The target was an anti-sigma factor antagonist from Pseudomonadota.

Target sequence: MMQVDVRDDAGIVLIEPTGDIDGKTAPDFQDQVLVRVQPGARIVLNLARVPFMSSAGLRSMLLIYREAKSRGAKVVLAQVNKDIRGSMSATGFLSFFVVCDSVQDGMREAGG

Starting nanobody, numbered sequentially along its chain: QVQLVESGGGSVQAGGSLRLSCAASGYISDFDMVGWFRQAPGKEREGVAALFTIVDLTYYADSVKGRFTVSLDNAKNTVYLQMNSLKPEDTALYYCAAEKELGLNPLLPANYDYWGQGTQVTVSA

Modelled complex:
């Protein structure tokens, strides 16, 4: 089971999924993020509560990146664990995103 | 059922160039990965070049880096492999392959379910 919490904070959308992002959960995760990827949107995606991301989850991240680039939106990642970071690095995805160690840093980055 | 058809193979002298094409009967964009593979007589099929269709990200075997370029033309529904500075050791049957699921190793043949029949490339010394 995966939950996605969303709140607006000072013009920045904070999106906080909880749980694994795999073949069963990735479609819902993807849809909930993409609905917020509006022209010029500023988004922090906090992955602190995501222990595992499968190839389906990584695919969702690519679609999110592509849509954000297309619409001039900015998606900053925060608190990406070592295993997920390793998978993103191995595929070359990591360079597509700004990755911050804290939500606070992510909020500053998305706002700037 | 998607069919993949390669073309553009042939004979060329070392140092020459060829461009391979892979046409699909369905949409190439329906696949997450597309790759080029090759098999020389008596050898195992090996990955040459691959790309993700979602983003601009490409992968190359070390033996072809700097010489080969894989690209996708969505408007023509075609994947290309530009092969420059060809060497005799590039001689092989070249296959286009595609896969609906994104994999972490796009140069691994086992990750691909859809295959063309192949086009021969022969490079003379």
């Amino acid at each position: 089971m995966m939950q996605v919490d969303v709140r607006d904070d000072a013009g920045i959308v904070l999106i906080e999924p909880t749980g694994d992002i795999d073949g069963k959960t990735a479609p819902d995760f993807q849809d909930q993020v993409l609905v917020r990827v509006q022209p010029g949107a500023r988004i922090v995606l906090n992955l602190a509560r995501v222990p595992f991301m499968s190839s389906a989850g990584l695919r969702s991240m690519l679609l999110i990146y592509r849509e954000a680039k297309s619409r001039g939106a900015k998606v900053v990642l925060a608190q990406v664990n070592k295993d997920i970071r390793g998978s993103m690095s191995a595929t070359g995805f990591l360079s597509f995103f700004v990755v911050c160690d804290s939500v606070q840093d992510g909020m500053r980055e998305a706002g700037g | 059922q998607v069919q993949l058809v390669e073309s553009g193979g042939g004979s060329v002298q070392a140092g020459g160039s060829l461009r391979l094409s892979c046409a699909a009967s369905g949409y190439i964009s329906d696949f997450d990965m597309v790759g080029w593979f090759r098999q020389a007589p008596g050898k195992e099929r090996e990955g040459v070049a691959a790309l993700f269709t979602i983003v601009d990200l490409t992968y190359y075997a070390d033996s072809v880096k700097g010489r080969f370029t894989v690209s996708l033309d969505n408007a023509k529904n075609t994947v290309y492999l530009q092969m420059n500075s060809l060497k005799p050791e590039d001689t092989a049957l070249y296959y286009c392959a595609a896969e609906k699921e994104l994999g972490l190793n796009p140069l691994l043949p086992a990750n691909y379910d859809y295959w063309g029949q192949g086009t021969q490339v022969t490079v003379s010394a």

All structures and outcomes described here are computational predictions, and none was measured experimentally.

## Mutant 1

Ile54Val, in CDR2 of the nanobody, ranked worse than the starting design, which remained the reference (the best design so far). Ile54 had rested against the target's helical residues Arg59, Leu62, Leu63 and Arg66, with its backbone hydrogen-bonded to Arg66. The mutant could not be placed reliably on the target. Valine keeps isoleucine's branching but is one carbon shorter, so it may have underfilled the space between the leucines and the arginine stems.

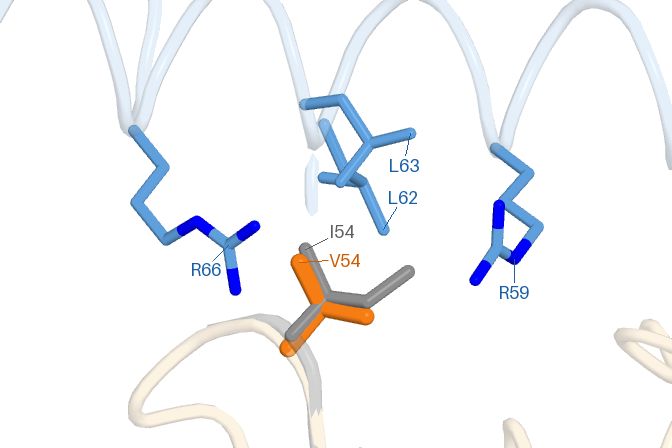
Ile54Val beside target Arg59, Leu62, Leu63 and Arg66, with the old side chain in gray, the new one in orange and target residues in blue. Each close-up shows one of several predicted models, with close polar atoms joined by dashes; a bond that most other predictions lack is treated as absent in the text.

## Mutant 2

The CDR1 change Asp30Ser ranked about level with the reference and was not kept. Neither aspartate nor serine made lasting contact with the target, which probably explains why losing the charge here mattered so little.

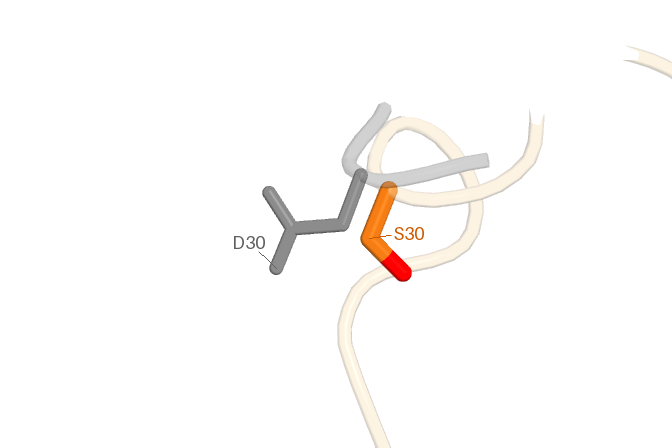
Asp30Ser, with no target residue near enough to be drawn.

## Mutant 3

With Phe52Tyr in CDR2, the nanobody ranked better and became the reference. Tyrosine lay against the target's Phe93, as phenylalanine had, and no hydrogen bond to the target appeared for its hydroxyl. In CDR3, Leu104 gained a contact with target Leu58. The benefit may therefore have come from a small adjustment in how the loops sat.

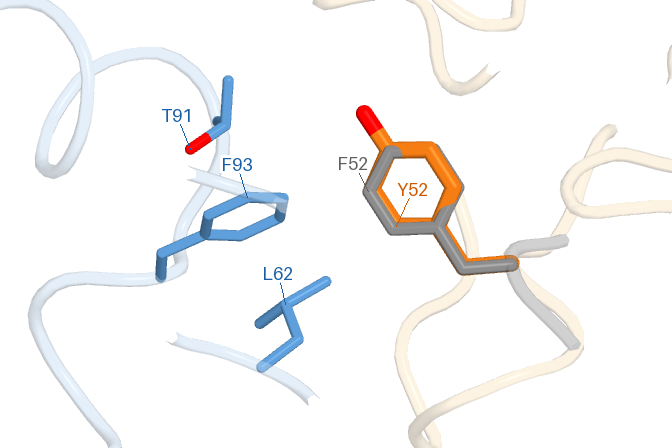
Phe52Tyr near target Leu62, Thr91 and Phe93.

## Mutant 4

Two CDR2 changes, Tyr52Asn and Thr58Pro, together ranked better, and both were carried into the new reference. Asn52 only grazed the target's Leu62 and Phe93, giving up the tyrosine's firmer contact with Phe93. Nanobody position 58 stayed clear of the target as either threonine or proline. Elsewhere, Leu57 gained contact with target Gly92, while Leu104 lost its contact with target Leu58.

An aromatic ring at position 52 was thus dispensable in this setting. Proline restricts the backbone and might have steadied CDR2, but neither change could be credited separately.

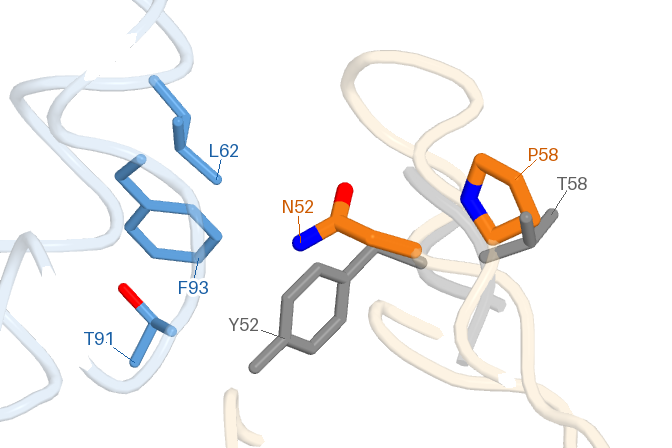
Tyr52Asn and Thr58Pro, with target Leu62, Thr91 and Phe93.

## Mutant 5

Ile54Val, now made in the reference carrying Asn52 and Pro58, ranked far worse and was dropped. The isoleucine had been nestled against the target's Arg59, Leu62 and Leu63 and had kept its backbone hydrogen bond to Arg66. With valine, the binding arrangement was again uncertain. A setback in both backgrounds suggested that this site needed the full length of isoleucine.

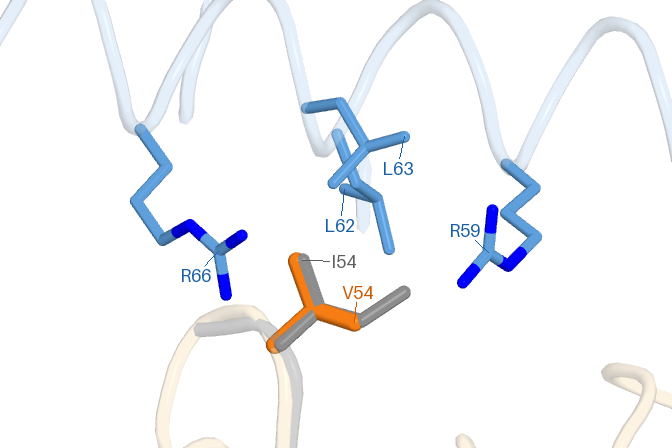
Ile54Val overlaid on the reference pose, with target Arg59, Leu62, Leu63 and Arg66.

## Mutant 6

Combining Asn52Gln with Val55Tyr in CDR2 gave a mutant that ranked far worse, and neither change was retained. Asn52 had only skimmed target Leu62 and Phe93, whereas Val55 had sat against the hydrophobic side chains of target Leu62, Tyr65 and Phe96. No dependable complex was predicted for the mutant. Tyrosine may have been too large for the valine's site, although the longer glutamine could also have contributed.

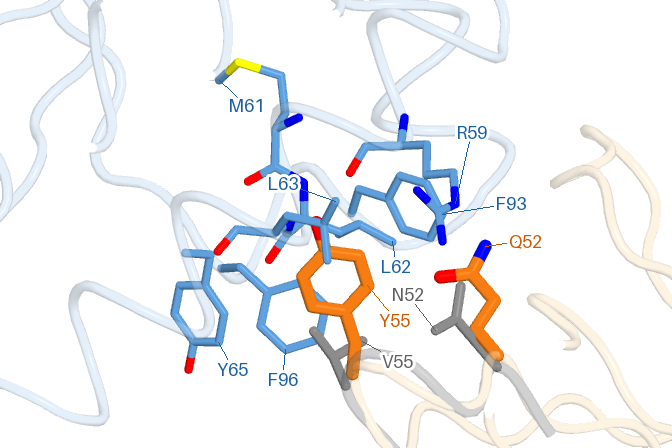
Asn52Gln and Val55Tyr overlaid on the reference pose, among target residues including Leu62, Tyr65, Phe93 and Phe96.

## Mutant 7

Leu57Ile in CDR2, paired with Leu102Phe in CDR3, ranked far worse and left the reference in place. Ile57 preserved the leucine's contacts with target Phe93 and Phe96 but lost the one with Gly92, in a target loop. Leu102 had touched target Leu58, Arg59 and Phe93; the phenylalanine kept only Leu58 of these and met Thr91 instead. Both replacements were hydrophobic, so shape was the likelier problem, though the loss could not be assigned to either one.

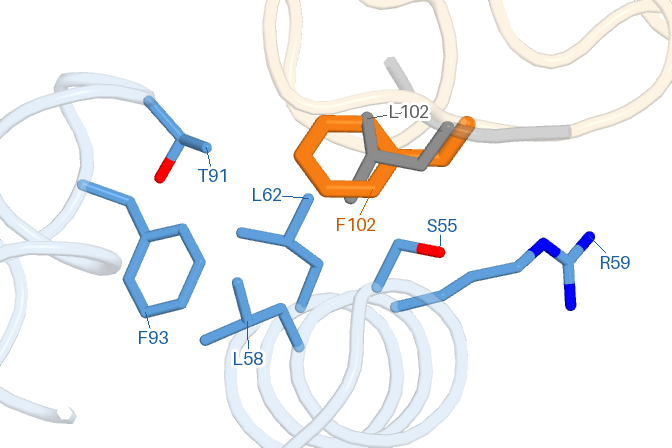
Leu102Phe, with target residues including Leu58, Arg59, Thr91 and Phe93.

## Mutant 8

Tyr59Phe, in CDR2, ranked far worse than the reference and was discarded. The nanobody's Tyr59 had formed a hydrogen bond to the backbone of target Thr91. Phenylalanine, which lacks the hydroxyl, merely brushed that residue. Because the ring was unchanged, the result pointed to the hydrogen bond as the tyrosine's main contribution.

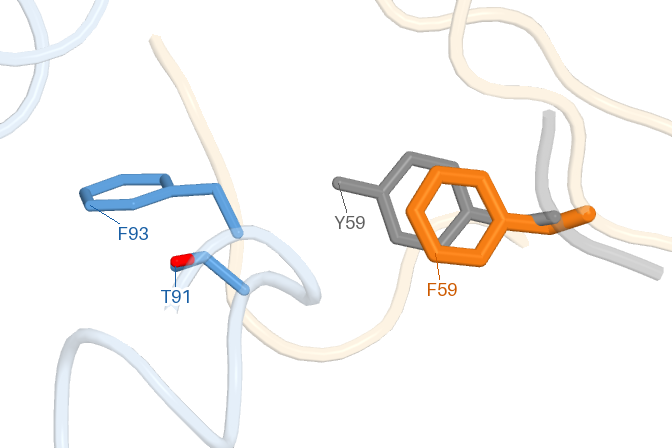
Tyr59Phe beside target Thr91 and Phe93.

## Mutant 9

The mutant carrying Tyr59Ser ranked worse, so the tyrosine stayed. The hydrogen bond to the backbone of target Thr91 disappeared, and serine made no consistent contact in its place. Serine has a hydroxyl, but presumably held it too close to the nanobody's backbone to span the gap. The contacts did not explain why this cost less than phenylalanine.

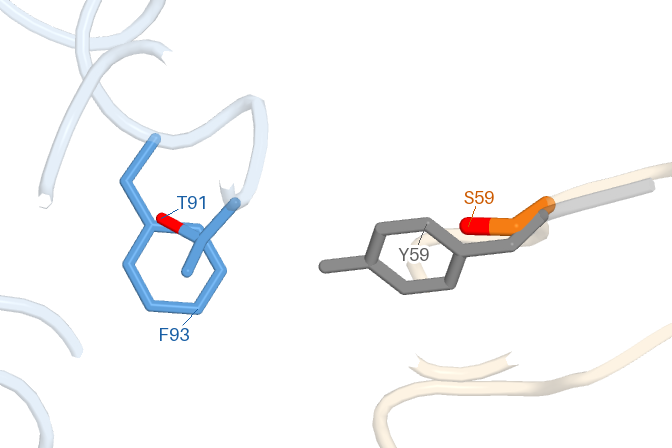
Tyr59Ser beside target Thr91 and Phe93.

## Mutant 10

Asp32Glu, in CDR1, ranked far worse and was not adopted. Asp32 had lain against the target's Arg59 and formed a salt bridge with it, whereas the mutant had no well-defined position on the target. Glutamate carries the same negative charge on a side chain one methylene longer. Charge alone was therefore insufficient, and the pairing probably depended on aspartate's shorter reach.

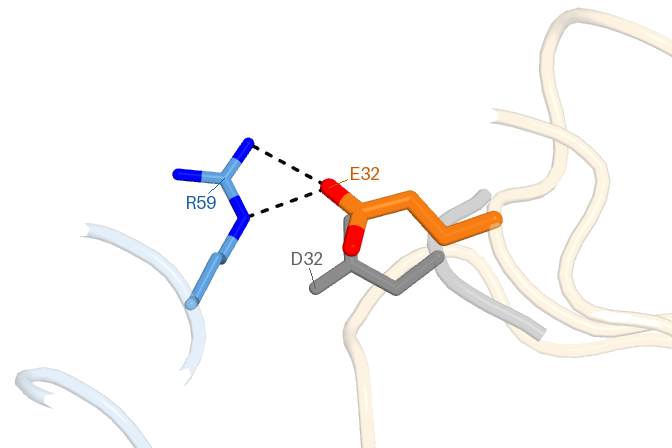
Asp32Glu beside target Arg59.

## Mutant 11

Tyr59Asn in the nanobody ranked worse, and the reference was unchanged. Asparagine can donate hydrogen bonds, yet it neither replaced the tyrosine's bond to the backbone of target Thr91 nor settled against any other target residue. Together with the phenylalanine and serine mutants, this suggested that the position needed both a polar tip and the length to deliver it.

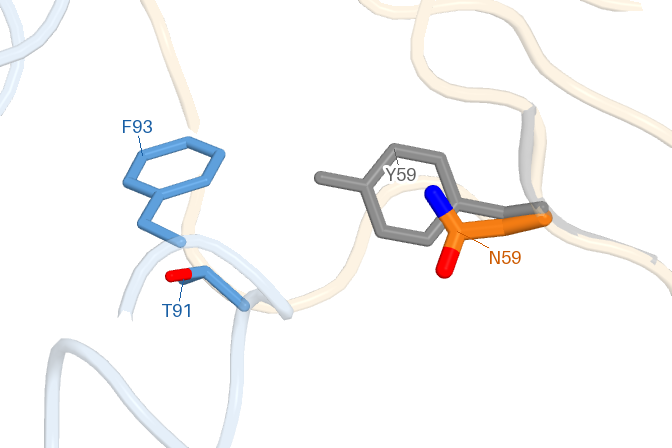
Tyr59Asn beside target Thr91 and Phe93.

## Mutant 12

Introducing Leu102Asp into CDR3 gave a design that ranked far worse and was set aside. The leucine had fitted against target Leu58, Arg59 and Phe93, but the mutant could not be docked with confidence. Although Arg59 is positively charged, it was already paired with the nanobody's Asp32, and the rest of this site was nonpolar. A carboxylate here would probably have lost its surrounding water with little compensation.

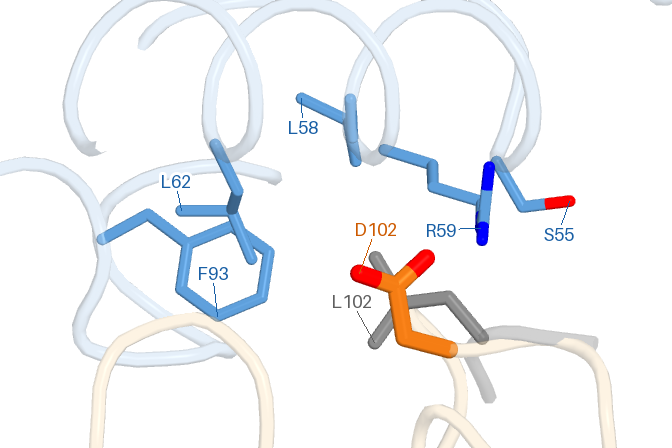
Leu102Asp overlaid on the reference pose, with target residues including Leu58, Arg59 and Phe93.

## Mutant 13

The CDR3 change Leu104Phe ranked far worse and was not kept. Leu104 had made only glancing contact with target Leu58, Ala90 and Thr91, yet its replacement left the predicted complex uncertain. Such light contacts did not account for so large a loss. The rigid ring may have crowded the interface or altered the shape of CDR3.

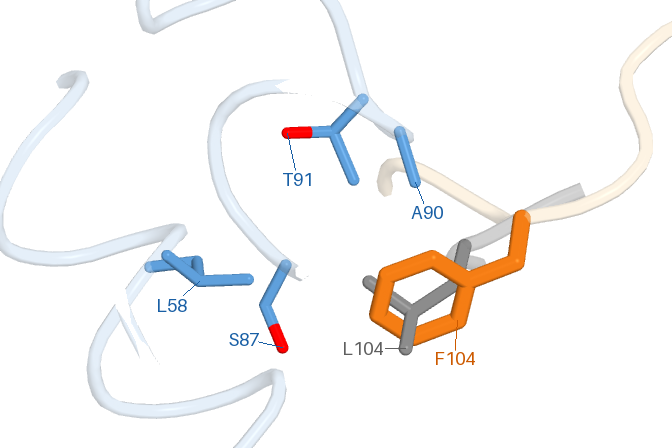
Leu104Phe near target Leu58, Ser87, Ala90 and Thr91.

## Mutant 14

Leu57Arg, in CDR2, ranked far worse, and leucine was retained. It had covered the target's Gly92, Phe93 and Phe96, whereas no trustworthy binding arrangement emerged with arginine. This patch of a glycine and aromatic rings offered no acidic partner, and probably suited a compact nonpolar side chain better than a long, charged one.

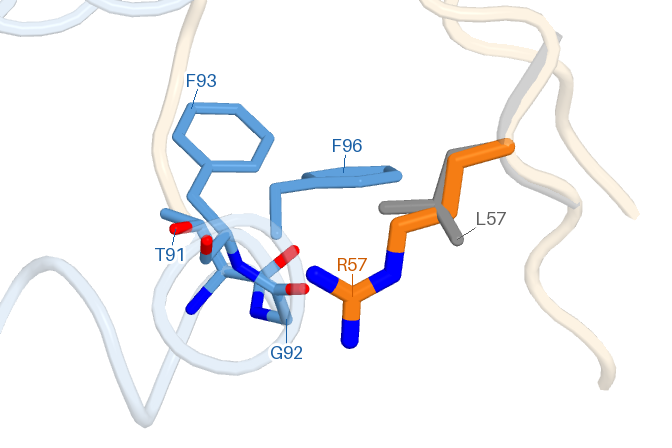
Leu57Arg overlaid on the reference pose, with target Thr91, Gly92, Phe93 and Phe96.

## Mutant 15

The double mutant with Tyr59Leu in CDR2 and Leu102Trp in CDR3 ranked far worse, and both changes were dropped. Leu59 lost the tyrosine's hydrogen bond to target Thr91 and made no stable contact. Trp102 kept target Leu58 and Phe93 and reached Ser55 and Thr91, but lost Arg59, as phenylalanine had at this position. Earlier replacements of Tyr59 had been harmful on their own, so the tryptophan's share of the loss was unknown.

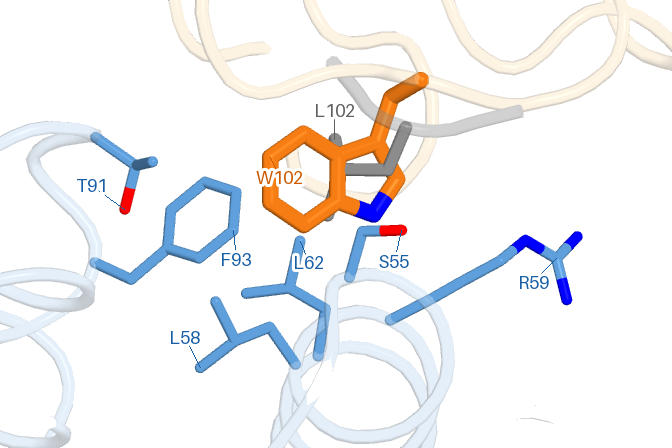
Leu102Trp, with target residues including Ser55, Leu58, Arg59, Thr91 and Phe93.

## Mutant 16

Leu102Met, in CDR3, ranked better and was carried forward as the reference. Methionine preserved the leucine's contacts with target Leu58, Arg59 and Phe93, and its backbone formed a new hydrogen bond to target Ser55. Nearby, the nanobody's Leu104 also came to rest against Ser55. The unbranched, flexible side chain may have filled the same nonpolar site while letting CDR3 settle more closely on the target helix.

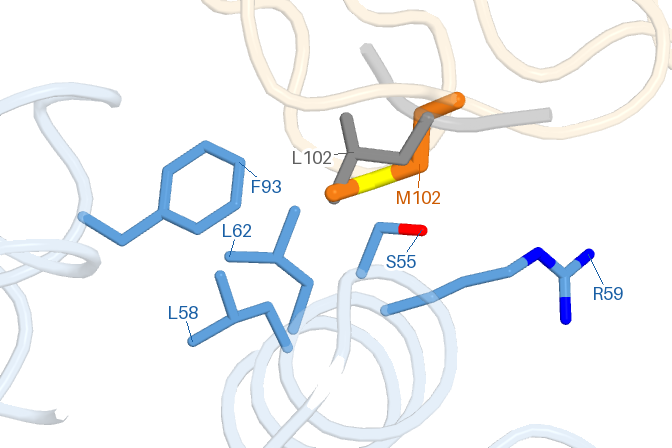
Leu102Met, with target Ser55, Leu58, Arg59, Leu62 and Phe93.

## Mutant 17

Ile54Leu in CDR2 and Leu104Pro in CDR3 together ranked far worse than the Met102 reference and were discarded. Ile54 had been seated against target Arg59, Leu62, Leu63 and Arg66, and Leu104 against target Ser55. The mutant's placement was unreliable. Leucine branches at a different point from isoleucine, while proline constrains the backbone and removes its amide hydrogen. Either change, or both, could have spoiled the fit.

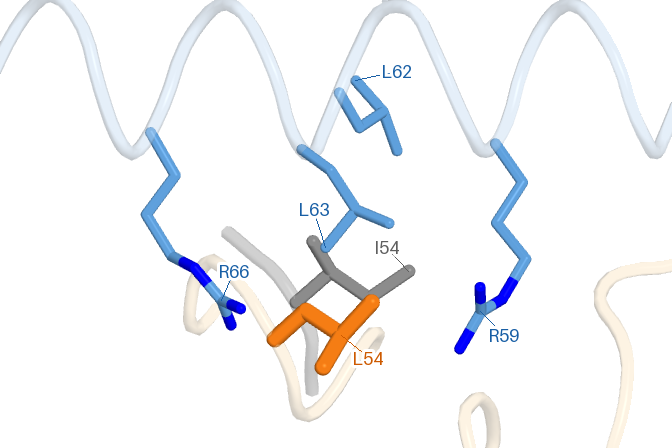
Ile54Leu overlaid on the reference pose, with target Arg59, Leu62, Leu63 and Arg66.

## Mutant 18

With Leu57Ser in CDR2, the design ranked far worse, leaving the reference as it was. The leucine had lain across target Gly92, Phe93 and Phe96, and without it no convincing complex was predicted. Serine was probably too small and polar to cover these residues. Like the arginine mutant, it pointed to a need for hydrophobic bulk at this position.

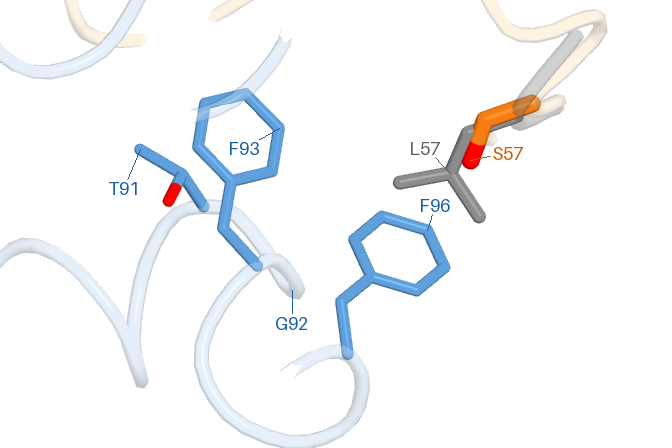
Leu57Ser overlaid on the reference pose, with target Thr91, Gly92, Phe93 and Phe96.

## Mutant 19

Leu104Asn, in CDR3, ranked far worse and was not carried forward. Leu104 had leaned on target Ser55, but the mutant's position on the target could not be established. Asparagine is close to leucine in size but polar, whereas the phenylalanine tried earlier was nonpolar but larger. Both size and nonpolar character may therefore have mattered, perhaps in supporting CDR3, since the leucine's limited target contact did not explain this sensitivity.

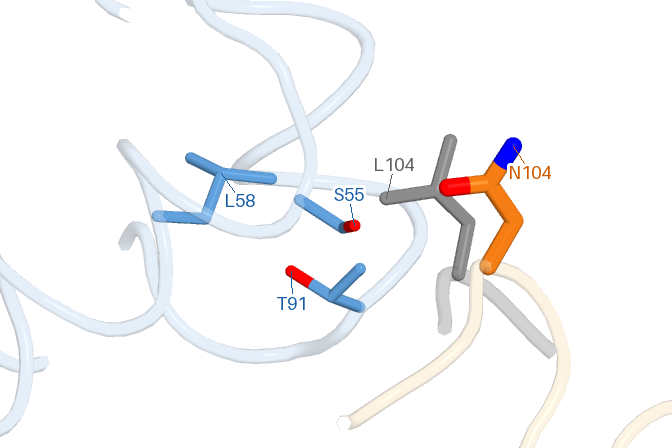
Leu104Asn overlaid on the reference pose, with target Ser55, Leu58 and Thr91.

## Final design and target preferences

The best design overall was mutant 16, which differed from the starting nanobody by Phe52Asn, Thr58Pro and Leu102Met. It ranked far better than the start, and its interface was predicted with confidence.

Final sequence: QVQLVESGGGSVQAGGSLRLSCAASGYISDFDMVGWFRQAPGKEREGVAALNTIVDLPYYADSVKGRFTVSLDNAKNTVYLQMNSLKPEDTALYYCAAEKEMGLNPLLPANYDYWGQGTQVTVSA

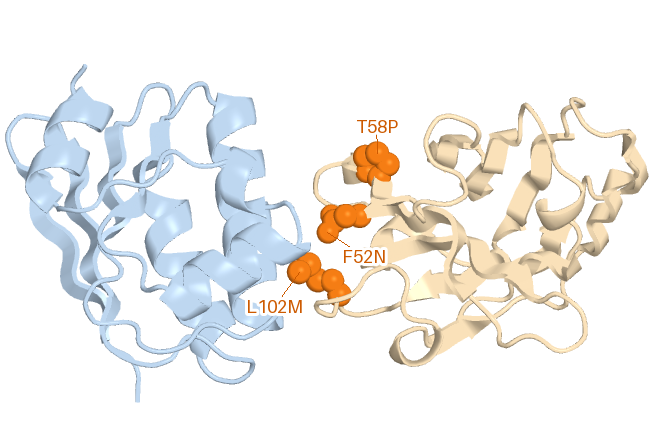
The whole final complex, with the target in pale blue, the nanobody in pale orange and the side chains that differ from the start as orange spheres.

The predictions favored aliphatic side chains of closely matched shape on a largely helical, hydrophobic face of the target. In CDR2, these were Ile54 against target Arg59, Leu62, Leu63 and Arg66; Val55 against target Leu62, Tyr65 and Phe96; and Leu57 over target Gly92, Phe93 and Phe96. Val55 was changed only alongside another residue, so its requirements were less certain. In CDR3, flexible Met102 was preferred against target Leu58, Arg59 and Phe93, with its backbone hydrogen-bonded to Ser55. Leu104 also rested on that serine and tolerated neither replacement tested alone.

The favored polar contacts appeared to depend on exact reach: nanobody Asp32 for the salt bridge to target Arg59, and nanobody Tyr59 for the hydrogen bond to the backbone of target Thr91. There was more freedom at nanobody position 30, where serine was neutral, and at positions 52 and 58, where asparagine and proline were favored as a pair.

The predictions argued against shortening Ile54, lengthening Asp32 or replacing Tyr59 with a shorter or hydroxyl-free side chain. They also disfavored arginine or serine at position 57, aspartate at 102, and phenylalanine or asparagine at 104. Aromatic residues at nanobody positions 55 and 102 appeared only in double mutants that ranked far worse, which made them doubtful choices without proving them responsible.